Our starting design was an antibody Fv directed at bS16, a protein of the bacterial small ribosomal subunit. It sat across a mostly helical patch of the target, with both chains making contact.

The target sequence: MAVQIRMKRVGAINRSQWRIVVADVKMPRDGRFIEEIGSYDPLPLDEKFKINKDRLEYWLGQGARLSPSVKSLIKRAAKKTKKLTGAKS

The starting design: VH: QVQLVQSGAEVKKPGASVKVSCKGSGYTFDEYGMHWVRQAPGQRLEWIGEIMPLINTPKYNQKFKGRVTLTVDISASTAYMELSSLRSEDTAVYYCARSDSEKKSLIWGQGTLVTVSS VL: DVVMTQSPLSLPVTPGEPASISCRSSQSLLNKYLGNRLNWYLQKPGQSPQLLIYGGSNRASGVPDRFSGSGSGTDFTLKISRVEAEDVGVYYCMQSLELPHTFGQGTKVEIK

The two are predicted to dock like this:
Amino acid sequence: MAVQIRMKRVGAINRSQWRIVVADVKMPRDGRFIEEIGSYDPLPLDEKFKINKDRLEYWLGQGARLSPSVKSLIKRAAKKTKKLTGAKS
Amino acid sequence: QVQLVQSGAEVKKPGASVKVSCKGSGYTFDEYGMHWVRQAPGQRLEWIGEIMPLINTPKYNQKFKGRVTLTVDISASTAYMELSSLRSEDTAVYYCARSDSEKKSLIWGQGTLVTVSS
Amino acid sequence: DVVMTQSPLSLPVTPGEPASISCRSSQSLLNKYLGNRLNWYLQKPGQSPQLLIYGGSNRASGVPDRFSGSGSGTDFTLKISRVEAEDVGVYYCMQSLELPHTFGQGTKVEIK
């Protein structure tokens, strides 16, 4: 079974929120999933992204694939952290 | 095709450090984890650690914690393993290995012999 | 850490004869979603390990059908139905369920 880390839509009409889930690639986007590992709230001014780093690393180590949207979120979060800390890239 | 090409053999004295490189090609480097494994002469394979390039957070076998540093340079598609405070028992062939999502297994580099001797 | 135990550790064989290698883990390697997290590798002399079997029983691409894997949970077996000269080397089982990944001691298969 091939697994993917992707977003599952939740929330109300006109106020979309997302769970970040590990799911069988063959499952519909908003269908059943194996494990929830995070959340994403795209509220315009202060988007909130949480992810369980240990579970992310576990599933990536097992060969799970990232959806383009989750990959983008992780990249943005990493860049934001480096900017805030002044860490050299 | 996926390839992992490692840096050449090293000879070091006890107490020194070594940094082994592993260049990946034929795939998108930041989409796969990189593992490091070693094999001392006549011994079993031993997992050193892993790093996920996208999140750049290494995990280490506790046996090596404090002496090993894993890093990546995504723009160069290259991973590095640095082992410090070398001892004679660190003499081994060091491998990098990339995860293979289709086979749920590892794709291995060619290995790098590190010899630690007085 | 998950302890992987192989037997035998040395396996001299006559070409054309079968060979069997056992691998036992200290805990179940069965993942509810991914199946058995057990791989078999062959390390030929002077080479890096190469994948033979993944998920306990799935033959990797290009691997001859004389190689087969069986077992589940804690007990796994690699079989070679008719050993050929190019099959010599050290065979390792590896668990990928938990970190650190751990390997068996290796089974040296050689022509007697």

Binder residues are labelled heavy or light, and numbering runs sequentially along each chain rather than following an antibody scheme. All structures, and all judgments of how a change affected binding, were computed rather than measured.

In CDR-H1, heavy Asp30 and Glu31 formed salt bridges with target Lys71, and Asp30 also reached target Lys75. In CDR-H2, heavy Met52 lay against target Leu60, heavy Leu54 against target Lys71, Ile74 and Lys75, and heavy Ile55 against target Leu56 and Glu57. Over in CDR-L1, light Tyr33 rested on target Ile34, while light Leu34 nestled among target Val3, Trp59 and Gln62. Each trial was built on, and compared with, the best design so far, which we will call the parent.

## Trial 1: heavy E31D

With heavy E31D, predicted affinity was higher, and this variant became the parent. Glutamate had both leaned against target Lys71 and paired with its charge. Aspartate, one methylene shorter, kept just the salt bridge. Perhaps the shorter acid made that pairing with less flexibility to give up.

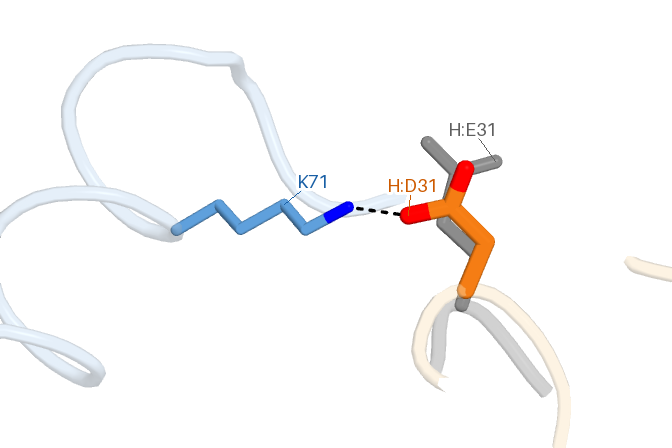
Heavy E31D beside target Lys71, with the old side chain gray, the new one orange and the target blue. Throughout, dashed lines are the polar contacts of just the one model drawn; the discussion ignores those that don't recur across predictions.

## Trial 2: light N31H

Light N31H ranked far better and was carried forward. In the parent, asparagine only grazed target Tyr58. Histidine hydrogen-bonded to that tyrosine and also lay against target Trp59. Its ring offers polar nitrogens and a flat face, which probably suited this aromatic patch.

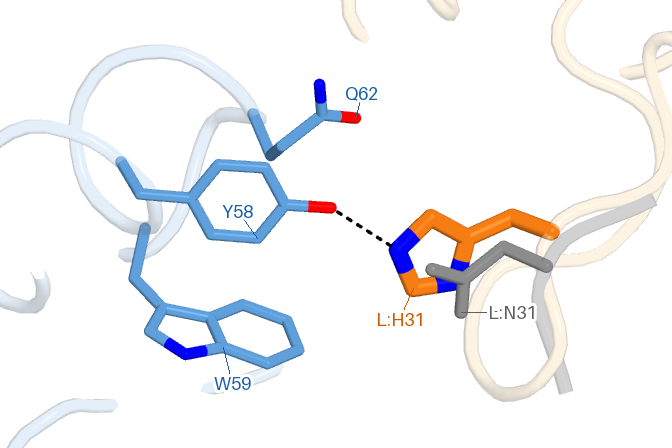
Light N31H with target Tyr58, Trp59 and Gln62.

## Trial 3: heavy D30S/light L97H

The calculation disfavored heavy D30S/light L97H, so the parent stayed. Serine gave up the aspartate's salt bridges to target Lys71 and Lys75. In CDR-L3, a backbone hydrogen bond to target Gln62 dwindled to a faint contact. Either loss could have been responsible.

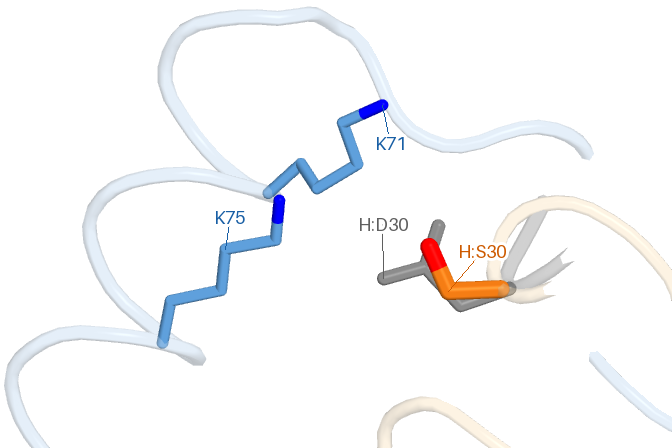
Heavy D30S with target Lys71 and Lys75.

## Trial 4: heavy S99N

Heavy S99N left predicted affinity about the same and was not kept. This CDR-H3 serine had no lasting hold on the target, and asparagine merely brushed target Gly61, apparently too little to matter.

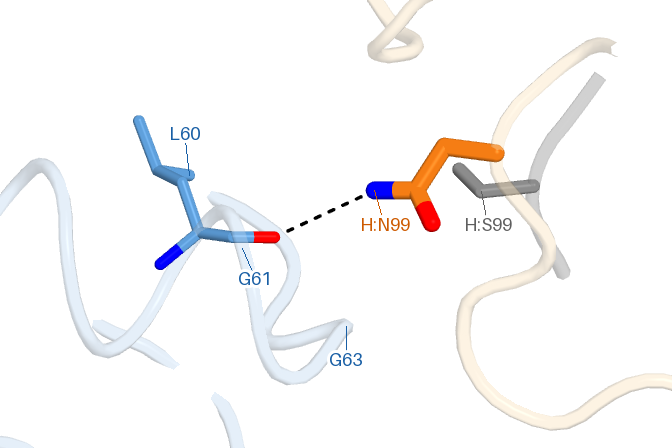
Heavy S99N near target Leu60, Gly61 and Gly63.

## Trial 5: heavy M52W/K104Y

Heavy M52W/K104Y ranked about level with the parent, which remained in place. Tryptophan retained methionine's contact with target Leu60 and added Gly61. Tyrosine reached target Gly61 and Gln62, whereas lysine had been unengaged. Meanwhile, heavy Thr57 lost its hydrogen bond and packing with target Glu57, so gains and losses may have cancelled.

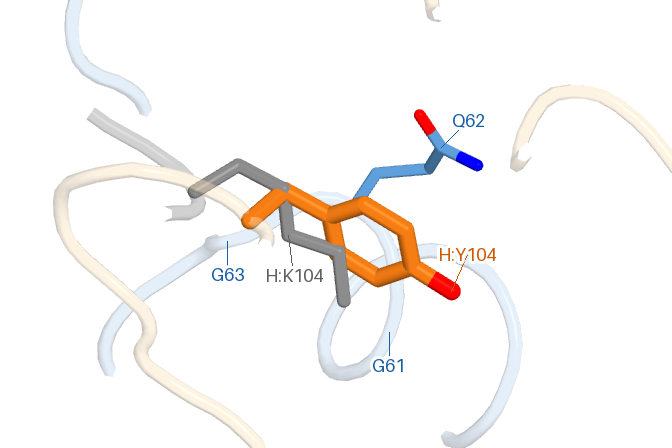
Heavy K104Y with target Gly61, Gln62 and Gly63.

## Trial 6: heavy L54Y

Heavy L54Y was expected to hurt binding and was dropped. Leucine had fitted against target Ile74, Lys71 and Lys75, and it is worth remembering that lysine has a long, greasy stem below its charge. Tyrosine kept Ile74 but traded the lysines for target Leu60 and Leu66, suggesting that the ring fitted leucine's niche less well.

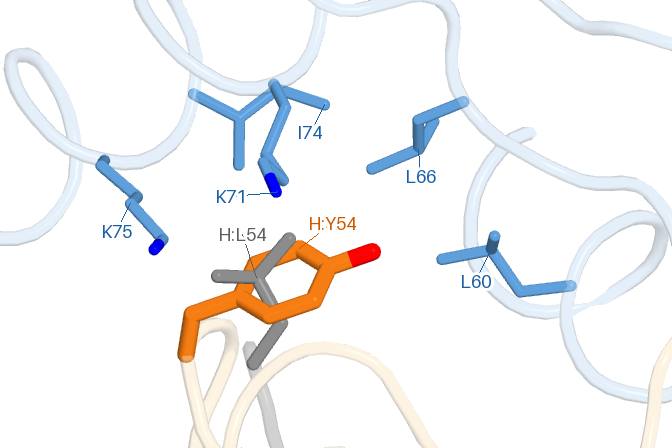
Heavy L54Y among target Leu60, Leu66, Lys71, Ile74 and Lys75.

## Trial 7: heavy L54Y/K104H

The pair heavy L54Y/K104H was neither favored nor disfavored, and the parent stood. This time tyrosine touched target Leu66, Lys71 and Ile74 and hydrogen-bonded to the Lys71 backbone. Histidine bonded to the backbone of target Met1 and Gln62, and heavy Ile55 gained contact with target Leu60. Against that, heavy Asp30 lost its bridge to target Lys75, and heavy Thr57 its hydrogen bond to target Glu57. Since tyrosine alone had ranked worse, histidine appeared to compensate for it.

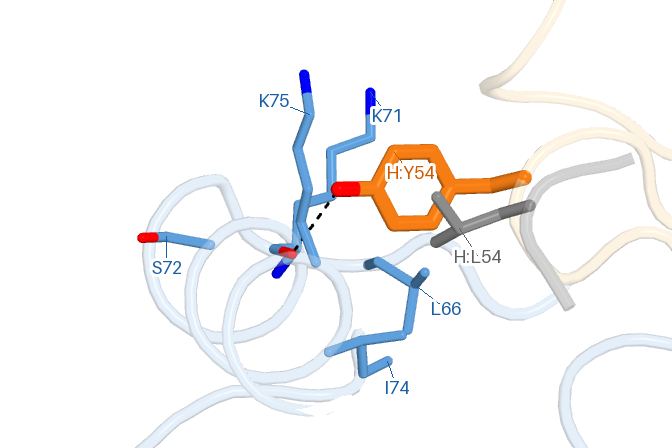
Heavy L54Y with target Leu66, Lys71, Ile74 and Lys75.

## Trial 8: heavy I55L

Predicted affinity hardly moved with heavy I55L, which was set aside. The parent's isoleucine lay against target Glu57, while leucine turned to target Leu56 and Leu60. Those are natural partners for a hydrophobic side chain, but heavy Thr57 lost its hydrogen bond to target Glu57, possibly offsetting any benefit.

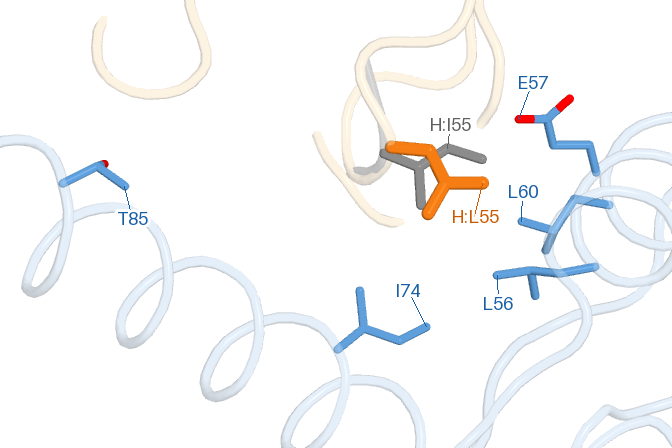
Heavy I55L with target Leu56, Glu57 and Leu60.

## Trial 9: light Y33R

Light Y33R ranked worse and was not retained. Arginine still touched target Ile34, but light His31 lost its packing with target Trp59, and light Leu34 parted from target Val3. The aromatic ring may have helped seat these neighbours in a way that a flexible, charged side chain could not.

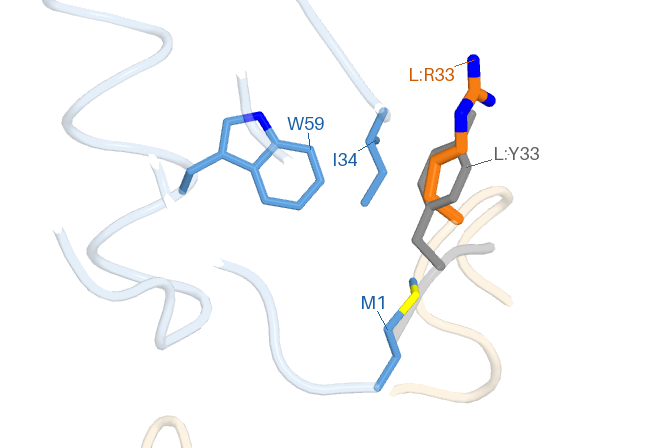
Light Y33R with target Met1, Ile34 and Trp59.

## Trial 10: heavy D31M

With heavy D31M, predicted affinity was lower, so aspartate stayed. Methionine settled against target Leu66 and Lys71 but could not form the salt bridge. Nonpolar contact seemed a poor exchange for a negative charge beside that lysine.

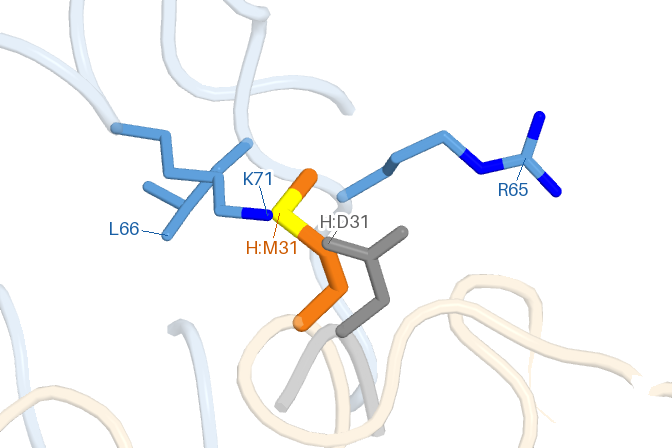
Heavy D31M with target Arg65, Leu66 and Lys71.

## Trial 11: heavy M52L

Heavy M52L ranked much like the parent and was not adopted. Leucine preserved the contact with target Leu60 and added Glu57, while heavy Thr57 lost its hydrogen bond to that glutamate. Taken with the earlier tryptophan, this suggested that the position tolerated hydrophobic side chains of quite different shapes.

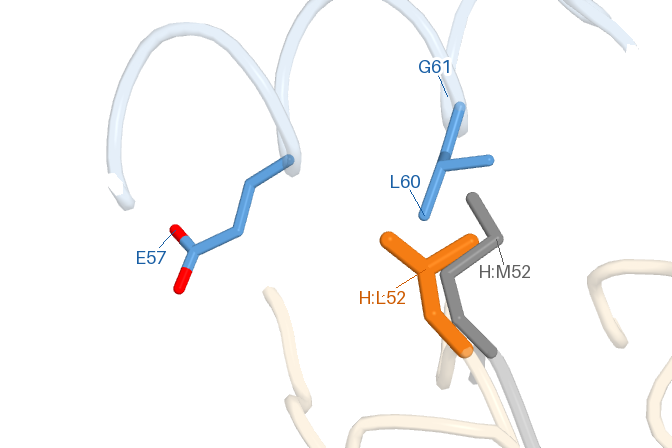
Heavy M52L with target Glu57, Leu60 and Gly61.

## Trial 12: heavy D31W/light S96F

Together, heavy D31W/light S96F were expected to hurt, and neither was kept. Tryptophan lay against target Lys71 in place of the salt bridge. Light position 96 went from a glancing contact with target Gln62 to a hydrogen bond through its own backbone. The methionine result made the lost charge a plausible cause, but this trial could not separate the changes.

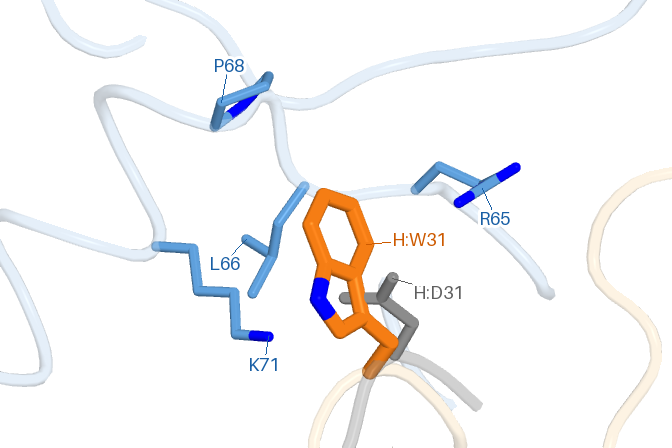
Heavy D31W with target Arg65, Leu66, Pro68 and Lys71.

## Trial 13: heavy L54W

Predicted affinity was far lower with heavy L54W, and the parent stayed. Tryptophan abandoned leucine's contacts with target Lys71, Ile74 and Lys75 and met Leu60 instead. The binder shifted on the target, and heavy Thr57 lost its hydrogen bond to target Glu57. The double ring was probably too bulky for this site.

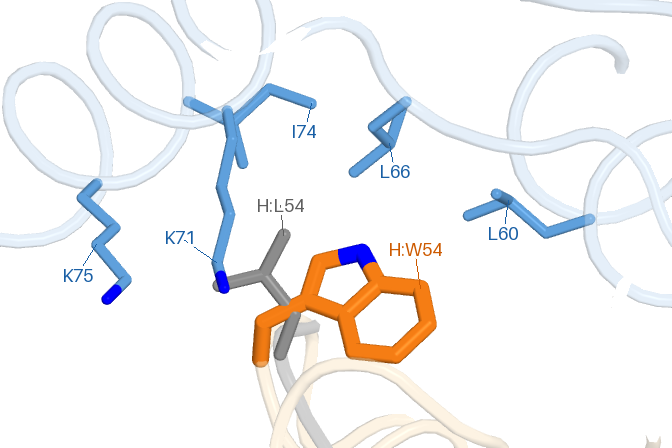
Heavy L54W among target Leu60, Leu66, Lys71, Ile74 and Lys75.

## Trial 14: heavy K104L/light R37K

Heavy K104L/light R37K was favored by the calculation and became the parent. Leucine, like the lysine it replaced, made no persistent contact with the target. Light Lys37 kept a hydrogen bond to target Gln62 but lost arginine's bond to that residue's backbone. Elsewhere, heavy Ile55 came against target Leu60. These contacts did not clearly explain the gain, and neither change could be credited alone.

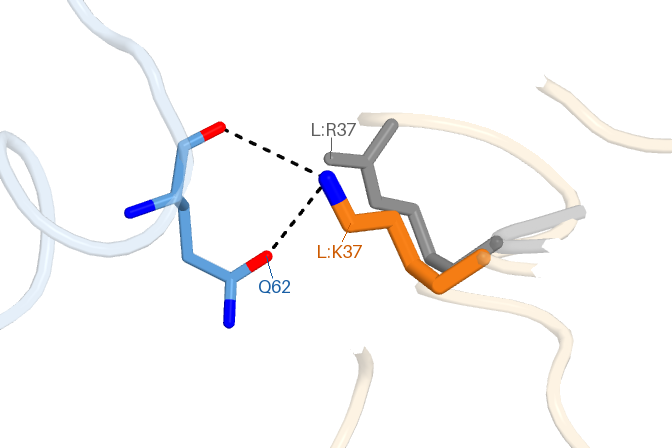
Light R37K beside target Gln62.

## Trial 15: heavy S101Y/E102W

Heavy S101Y/E102W made little difference to the ranking and was not kept. The original residues had only skimmed the target. Both new rings lay against target Arg65, and the tryptophan also touched target Ala2 and made a backbone-to-backbone hydrogen bond with Gly63. However, heavy Tyr32 lost its own contact with target Arg65, so the rings may partly have replaced an existing interaction.

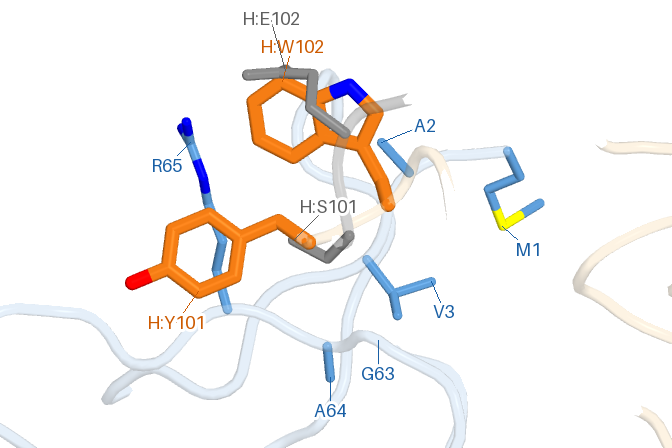
Heavy S101Y/E102W with target Met1, Ala2, Gly63 and Arg65.

## Trial 16: light Y33F

Light Y33F left predicted affinity essentially unchanged, and tyrosine stayed. Phenylalanine also rested on target Ile34, and the backbone of light Ser96 gained a hydrogen bond to target Gln62. Set beside the arginine result, this suggested that the ring mattered more than its hydroxyl.

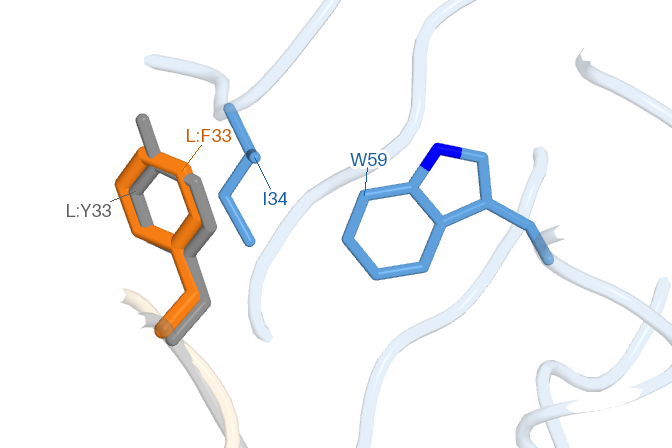
Light Y33F with target Ile34 and Trp59.

## Trial 17: light L34W

Light L34W ranked far worse and was discarded. Tryptophan still met target Val3 and Trp59 but lost Gln62. Light His31 also lost its hydrogen bond to target Tyr58, and heavy Ile55 left target Leu60. New contacts, from heavy Met52 to target Gly61 and from the light Ser96 backbone to target Gln62, evidently did not compensate. The large ring likely disturbed a close fit.

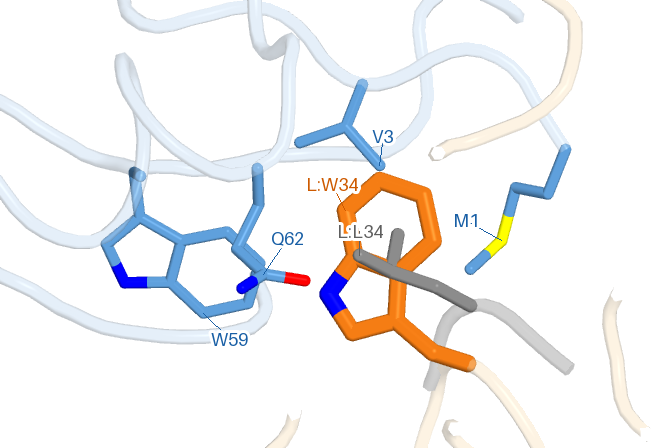
Light L34W with target Met1, Val3, Trp59 and Gln62.

## Trial 18: heavy S99N

Tried on the current parent, heavy S99N again ranked about the same and was not kept. Where serine had been unengaged, asparagine now hydrogen-bonded to the backbone of target Leu60 and Gly61, and its own backbone bonded to target Arg65. Polar groups must shed water to make such bonds, which may explain the lack of net gain.

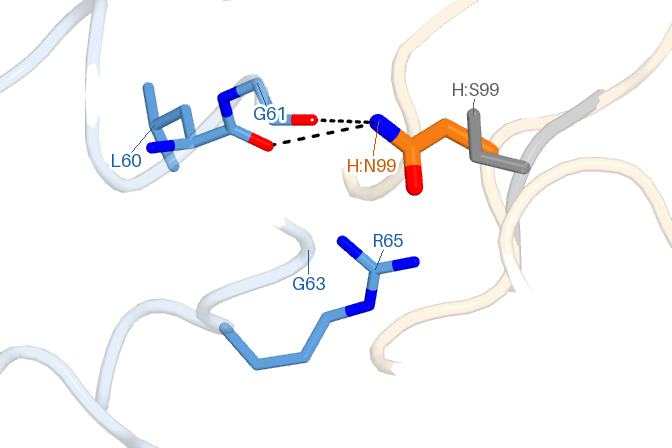
Heavy S99N with target Leu60, Gly61, Gly63 and Arg65.

## The resulting design

The best design came from trial 14 and carried heavy E31D/K104L and light N31H/R37K. It ranked far better than the start, and its interface was predicted with moderate confidence.

Its sequence: VH: QVQLVQSGAEVKKPGASVKVSCKGSGYTFDDYGMHWVRQAPGQRLEWIGEIMPLINTPKYNQKFKGRVTLTVDISASTAYMELSSLRSEDTAVYYCARSDSEKLSLIWGQGTLVTVSS VL: DVVMTQSPLSLPVTPGEPASISCRSSQSLLHKYLGNKLNWYLQKPGQSPQLLIYGGSNRASGVPDRFSGSGSGTDFTLKISRVEAEDVGVYYCMQSLELPHTFGQGTKVEIK

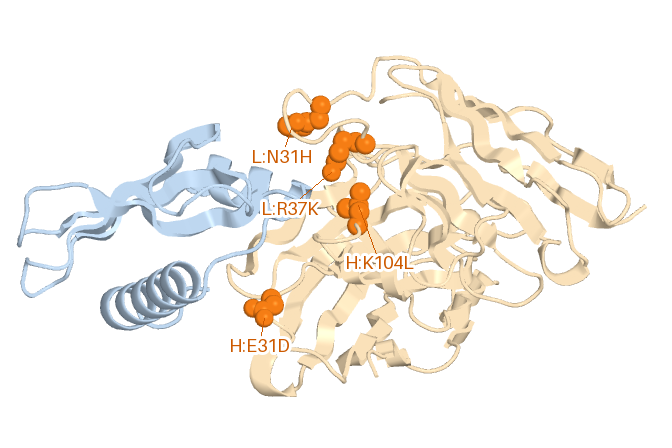
The whole final complex, with the target pale blue, the binder pale orange and the side chains that differ from the start as orange spheres.

So what did this target want from a binder? On the light chain, the predictions favored histidine at 31, able to hydrogen-bond to target Tyr58 while lying against Trp59. They preferred an aromatic ring to arginine at light 33, over target Ile34, and leucine to tryptophan at light 34, among target Val3, Trp59 and Gln62. Light 37 supplied a hydrogen bond to target Gln62, although lysine there was favored only as part of a pair with heavy Leu104.

On the heavy chain, the predictions favored acids facing target Lys71: aspartate at 31 and, less certainly, at 30. Leucine was the preferred fit at heavy 54, against target Ile74 and the nearby lysines. Heavy 52 and 55 accepted other hydrophobic side chains near target Leu60, while heavy Thr57 and Lys59 provided polar partners for target Glu57.

Above all, the calculations argued against tryptophan at heavy 54 or light 34, and they also disfavored giving up the CDR-H1 charge. Extra CDR-H3 contacts did not by themselves improve on the parent. The predictions favored matched charges and side chains sized to their sites over simply touching more of the target.